# Nanobody mutations against a thioesterase family protein

Target, a thioesterase family protein from Bacteroidota: MNKFQLKIKPKASDFDAMDHINNVVYLQWVQDVAEAHWKHISGENDDQINLWVALRHEIDYKKEIKPDEKIVAETWVNSMEGVRSERMTRIFNPETDQTKAEARTFWCLLDAKSKRPKRIPEEMKRRYGTI

Starting nanobody, numbered sequentially rather than by an antibody scheme: QVQLVETGGGLVQAGGSLRLSCVASGGTISTYSMGWFRQAPGKERDFVAGIRSDGDSTYYQDSVKGRFTISRDNAKNTVYLQMNSLKPEDTAVYYCKALLLGEGGADVEAIVWGRGTLVTVSS

Backbone model:
Amino acid sequence: MNKFQLKIKPKASDFDAMDHINNVVYLQWVQDVAEAHWKHISGENDDQINLWVALRHEIDYKKEIKPDEKIVAETWVNSMEGVRSERMTRIFNPETDQTKAEARTFWCLLDAKSKRPKRIPEEMKRRYGTI
Amino acid sequence: QVQLVETGGGLVQAGGSLRLSCVASGGTISTYSMGWFRQAPGKERDFVAGIRSDGDSTYYQDSVKGRFTISRDNAKNTVYLQMNSLKPEDTAVYYCKALLLGEGGADVEAIVWGRGTLVTVSS
């Protein structure tokens, strides 16, 4: 499994009146790190022939994030079968190793032109480290 | 390639004090966030205290707040943990960690762990 990390800088607007991160913001971070990971492993024209769509997000909220904490989103693809992948994401403080949230996201690969599901190529599985 | 060596562990009675040192070699730690972690027998390694590169941003696990103080001396390339009012539950191997984070979309740039030093608090 090839893990990918993205440093997260929470904005003041991400916090509610009780200084808690809004739950929707965690989902945005899950999507941000997945997109960054795709850009990291993809070639120059892969966005023109491939399109990933999220089918399902499952998020567990563990510990609150305080305003001055350092936050990293770490993600990896756990499995790829047929047209679907299972992505895992951990949002944590790297200074304390404390997990703030965990997510599982199911993605489907589409052909960018036809918009129909397409089989995940073996080379893409190797780049993500599922084989 | 920073290397970390912890010293100052030992046997101490409950209510006593101990000062741990973490000396870095092979590179400067002035730009690193530094931390102490501990691992009791049969437990996962837990965060204890941390200090950022500015020397003023410190943070502590709740159970040690008010008893433990982390500090750093960049001129000596060293981080300290002053442990006061020690309790038997503080018994663990204590590890020093150095952490360097990248900007923007960069990953964690470096993590270095020390070998650990044993602290035993007897009742």

Nothing here is tested at the bench: all structures and effects on binding are computed.

## CDR3 and position 52 of CDR2

Step 1. What does I111V do in the binder's CDR3?

Prediction: The modelled interface improves, and I111V enters the baseline. Neither isoleucine nor valine makes a lasting contact with the target here. Elsewhere, the target's Glu95 loses packing from binder Ser33 and a hydrogen bond from binder Tyr59, so the contacts do not explain the gain.

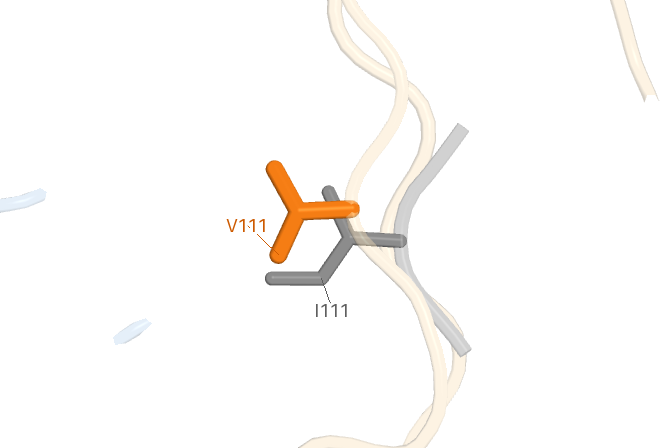
I111V, with the old side chain gray and the new one orange; target residues, blue in close-ups, are too distant to appear. Dashes in these pictures mark polar contacts in a single prediction; the discussion ignores those that don't recur across predictions.

Step 2. How does R52T in CDR2 affect the design?

Prediction: The predicted effect is strongly negative. Binder Arg52 forms a salt bridge with the target's Glu95, hydrogen-bonds to the backbone of its Asp68, and lies against its Lys70 and Glu95. With threonine, the binder cannot be placed reliably, probably because a short, neutral side chain cannot span these partners.

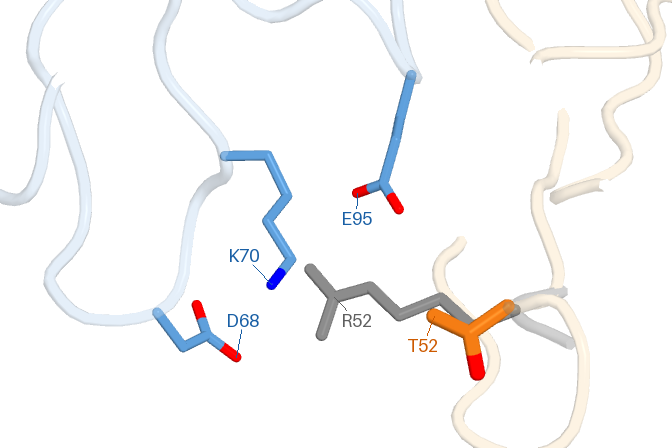
R52T overlaid on the earlier pose, with target Asp68, Lys70 and Glu95.

Step 3. What about R52W at the same position?

Prediction: This variant is predicted to bind far more weakly, so Arg52 stays. Again no dependable binding arrangement emerges. Tryptophan is large but cannot form the salt bridge, which suggests that bulk is no substitute for arginine's charge and flexible reach.

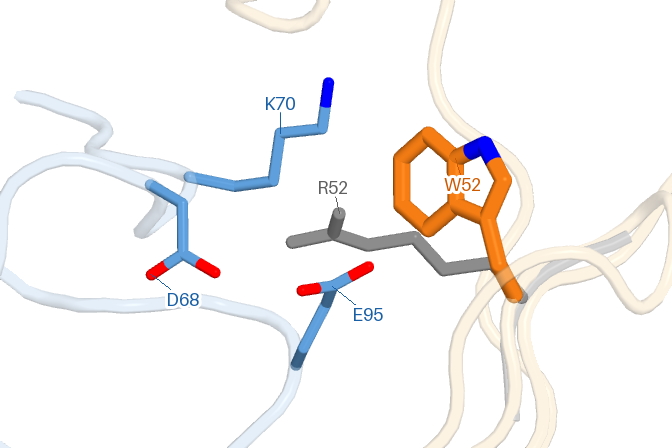
R52W superimposed on the earlier pose beside target Asp68, Lys70 and Glu95.

## CDR3 beside the target's Lys7

Step 4. What follows from L101W in CDR3?

Prediction: The design is predicted to bind more tightly, and L101W is carried forward. Binder Leu101 only grazes the target's Pro94, whereas Trp101 rests against target Lys7, Lys70, Val72 and Pro94. Its broad ring plausibly suits this surface of nonpolar side chains and lysine stems.

The backbones of binder Trp101, Gly102 and Gly104 also gain hydrogen bonds to Lys7. Binder Ser33 regains its packing against target Glu95, while binder Val108 loses its packing against target Gln5.

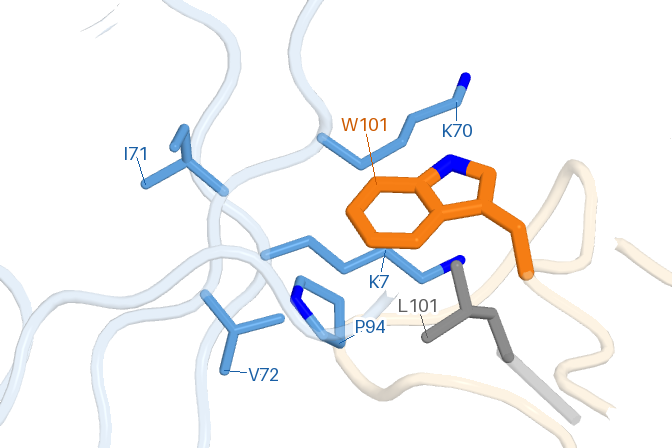
L101W among target Lys7, Lys70, Ile71, Val72 and Pro94.

Step 5. D107N removes a negative charge from CDR3; what is the result?

Prediction: The predicted effect is neutral, and the baseline keeps Asp107. Both side chains merely brush the target's Gln5 and Lys7. Binder Tyr59 gains packing and a hydrogen bond with target Glu95, but Trp101 loses its backbone bond to Lys7, and Arg52 sits near the like charge of target Lys70. These shifts may cancel.

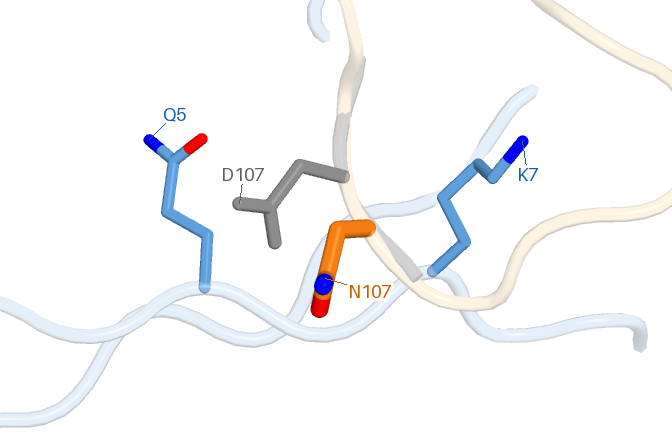
D107N next to target Gln5 and Lys7.

Step 6. How does the same loop respond to G104A?

Prediction: The modelled interface deteriorates, so Gly104 remains. Its backbone hydrogen-bonds to the target's Lys7, while alanine makes only glancing contact with target Lys7 and Lys9. Trp101 also loses its backbone bond to Lys7. Glycine may permit a loop shape that an added methyl group disfavors.

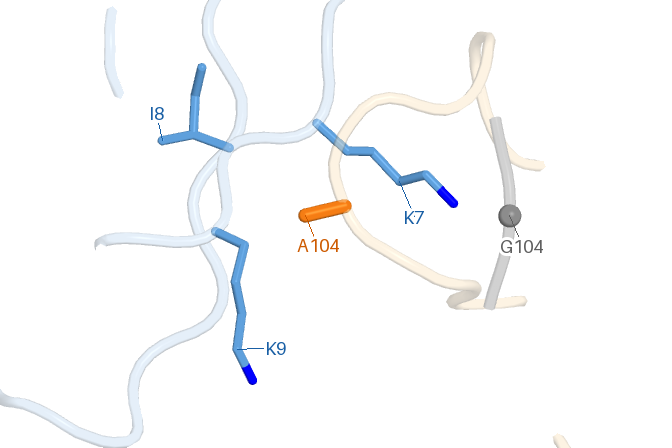
G104A with target Lys7, Ile8 and Lys9, the old binder overlaid on the new pose.

## Around the target's Lys70 and Glu95

Step 7. What happens with R52H in CDR2?

Prediction: Binding is predicted to be weaker, and the mutation is dropped. Histidine hydrogen-bonds to the target's Glu95 but lacks arginine's salt bridge, its packing and its bond to the backbone of target Asp68. The surviving polar link may explain why histidine costs less than threonine or tryptophan.

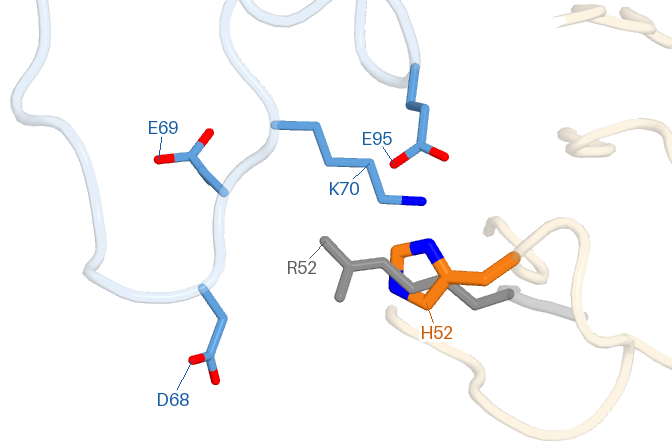
R52H facing target Asp68, Glu69, Lys70 and Glu95.

Step 8. What do W101H and G104D do together in CDR3?

Prediction: The modelled interface deteriorates sharply, and neither is kept. His101 still leans on the target's Lys70 but gives up tryptophan's contacts with target Lys7, Val72 and Pro94. Asp104 has no stable partner where glycine bonds to Lys7, and binder Ala106 loses its backbone-to-backbone hydrogen bond with that lysine. Both a smaller ring and a disturbed loop could contribute, but their shares cannot be separated.

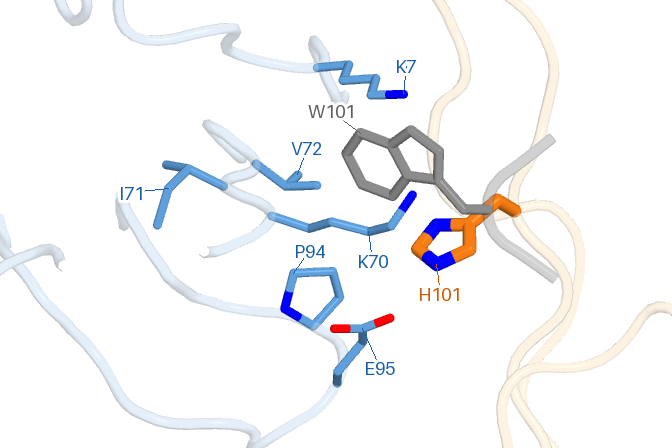
W101H with target Lys7, Lys70, Ile71, Val72, Pro94 and Glu95.

Step 9. What is the effect of S33D in CDR1?

Prediction: Predicted binding is about the same, and Ser33 stays. Serine touches and hydrogen-bonds to the target's Glu95. Aspartate instead forms a salt bridge with target Lys70 while bringing its negative charge close to Glu95, so attraction and repulsion may offset each other.

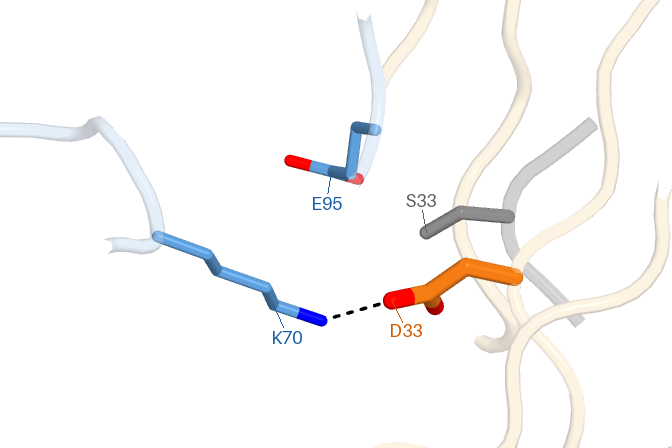
S33D beside target Lys70 and Glu95.

## The target's Lys7 and its Pro94–Glu95 loop

Step 10. How does G105K in CDR3 fare?

Prediction: The modelled interface is about as good as before, and the baseline stands. Glycine and lysine alike only skim the target's Lys7, so the added charge apparently finds no partner. Trp101 loses its backbone bond to Lys7 without evident cost, suggesting that this particular bond is dispensable.

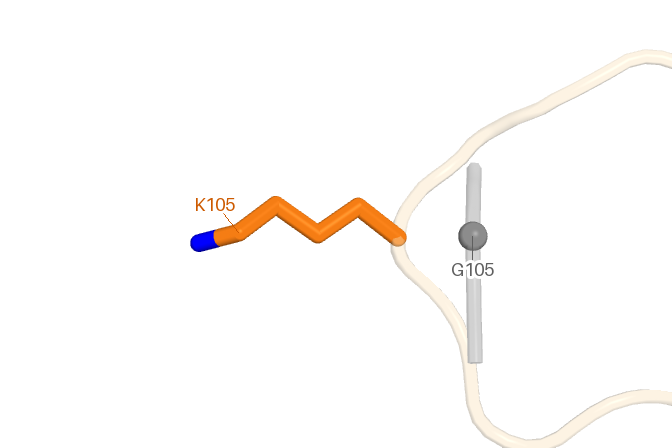
G105K, with no target residue near enough to be drawn.

Step 11. What does L99K do elsewhere in CDR3?

Prediction: The predicted effect is large and negative, so Leu99 is retained. Leucine nestles against the target's Pro94 and Glu95, while the lysine variant has no trustworthy modelled position. Although Glu95 is acidic, this spot seems to need nonpolar packing, perhaps because burying a charge is costly.

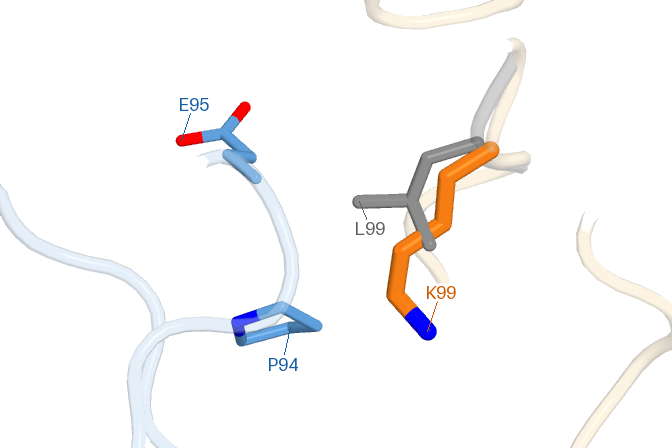
L99K laid over the earlier pose at target Pro94 and Glu95.

Step 12. How does R52L in CDR2 compare with the baseline?

Prediction: It is predicted to bind much more weakly and is set aside. Its placement on the target is uncertain. Leucine's side chain can supply neither the salt bridge to target Glu95 nor the hydrogen bond to target Asp68, supporting the inference that position 52 needs polar groups that reach these partners.

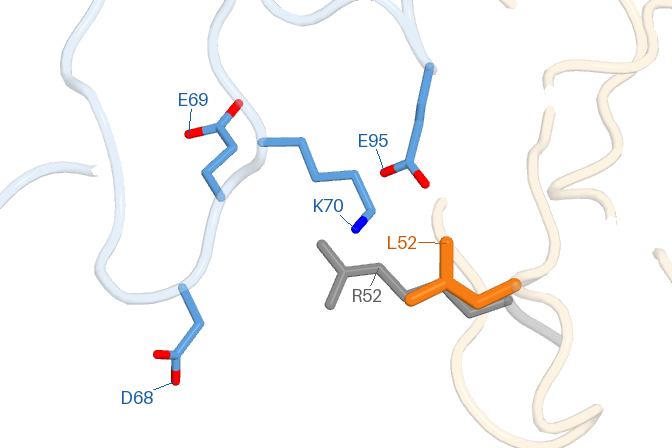
R52L with target Asp68, Glu69, Lys70 and Glu95.

Step 13. What comes of L99I in CDR3?

Prediction: Expected binding is essentially unchanged, and the baseline keeps leucine. Isoleucine sits against the same target residues, Pro94 and Glu95. Set beside L99K, this suggests that nonpolar character matters more here than exact branching.

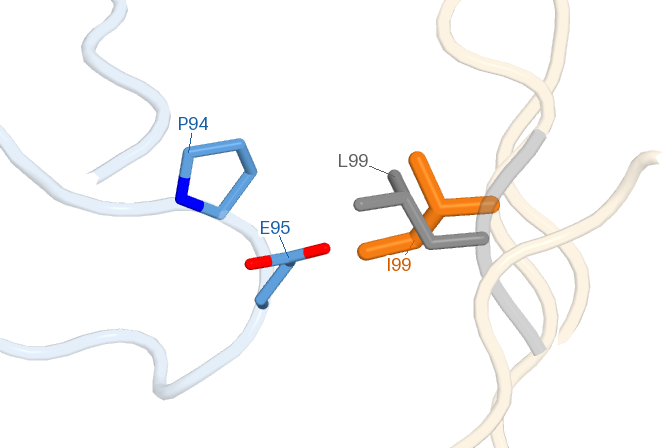
L99I against target Pro94 and Glu95.

## CDR3 across the target's Gln5, Lys7 and Pro94

Step 14. What do G102R and D107Q do together in CDR3?

Prediction: The predicted effect is positive, and both join the baseline. Arg102 keeps glycine's backbone hydrogen bond to the target's Lys7. Where Asp107 hardly meets the target, Gln107 hydrogen-bonds to the backbone of target Gln5 and, through its own backbone, to Lys7. Binder Glu109 gains a salt bridge with Lys7, while Trp101 and Gly104 lose their backbone bonds to it.

Glutamine's extra length may offer a reach that asparagine lacks, but neither mutation is tried alone, so the gain belongs to the pair.

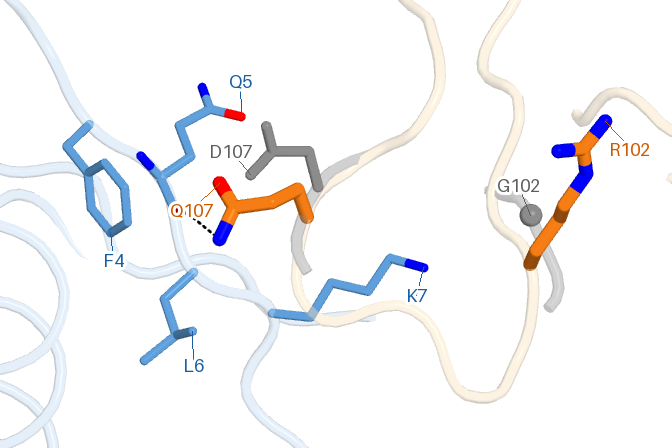
D107Q and G102R alongside target Phe4, Gln5, Leu6 and Lys7.

Step 15. What results from pairing L99A with W101H in CDR3?

Prediction: The modelled interface deteriorates severely, and the baseline is unchanged. Binder Leu99 covers target Pro94 and Glu95, and Trp101 covers target Lys7, Lys70, Val72 and Pro94. With both side chains shrunk, no convincing complex emerges. Lost packing is the likely cause, though neither mutation can be singled out.

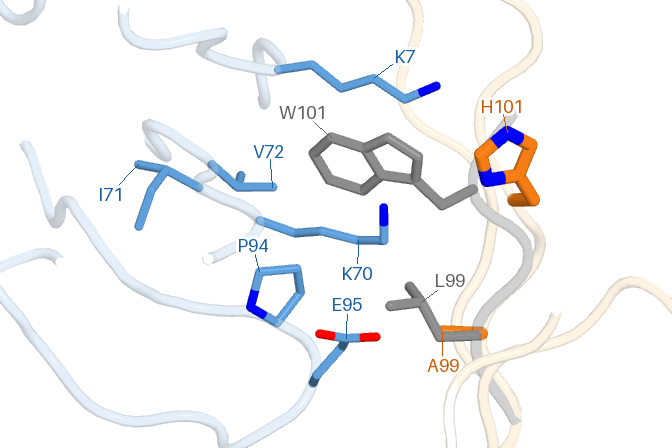
W101H and L99A overlaid on the earlier pose, with target Lys7, Lys70, Ile71, Val72, Pro94 and Glu95.

## The whole interface

The best design carries I111V, L101W, G102R and D107Q. Its interface is modelled with confidence and is predicted to be far better than the starting one.

Its sequence: QVQLVETGGGLVQAGGSLRLSCVASGGTISTYSMGWFRQAPGKERDFVAGIRSDGDSTYYQDSVKGRFTISRDNAKNTVYLQMNSLKPEDTAVYYCKALLWREGGAQVEAVVWGRGTLVTVSS

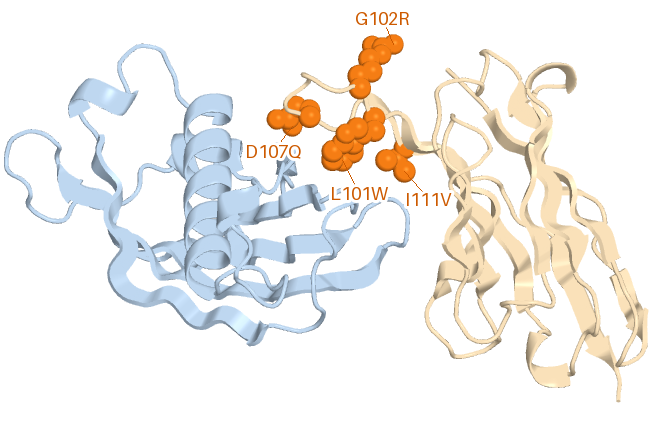
The final complex, with the target pale blue, the binder pale orange and the mutated side chains as orange spheres.

The predictions favor a binder that covers the target's Pro94 with nonpolar side chains: leucine or isoleucine at position 99, and a broad tryptophan ring at 101 that also reaches target Lys7, Lys70 and Val72. At binder position 52 they favor arginine, linking target Glu95 and the Asp68 backbone, over every replacement tried. Binder Phe37, Phe47 and Lys97 engage the target's Pro94–Asp97 stretch, though no step tests them.

Along the target's Gln5 and Lys7, the favored CDR3 offers backbone hydrogen bonds, with Gly104 retained and Arg102 and Gln107 present together. Val111 is preferred for no visible reason, while S33D, G105K and D107N make little difference. The predictions argue against replacing Arg52 or Gly104, putting lysine at 99, or shrinking 99 and 101 together.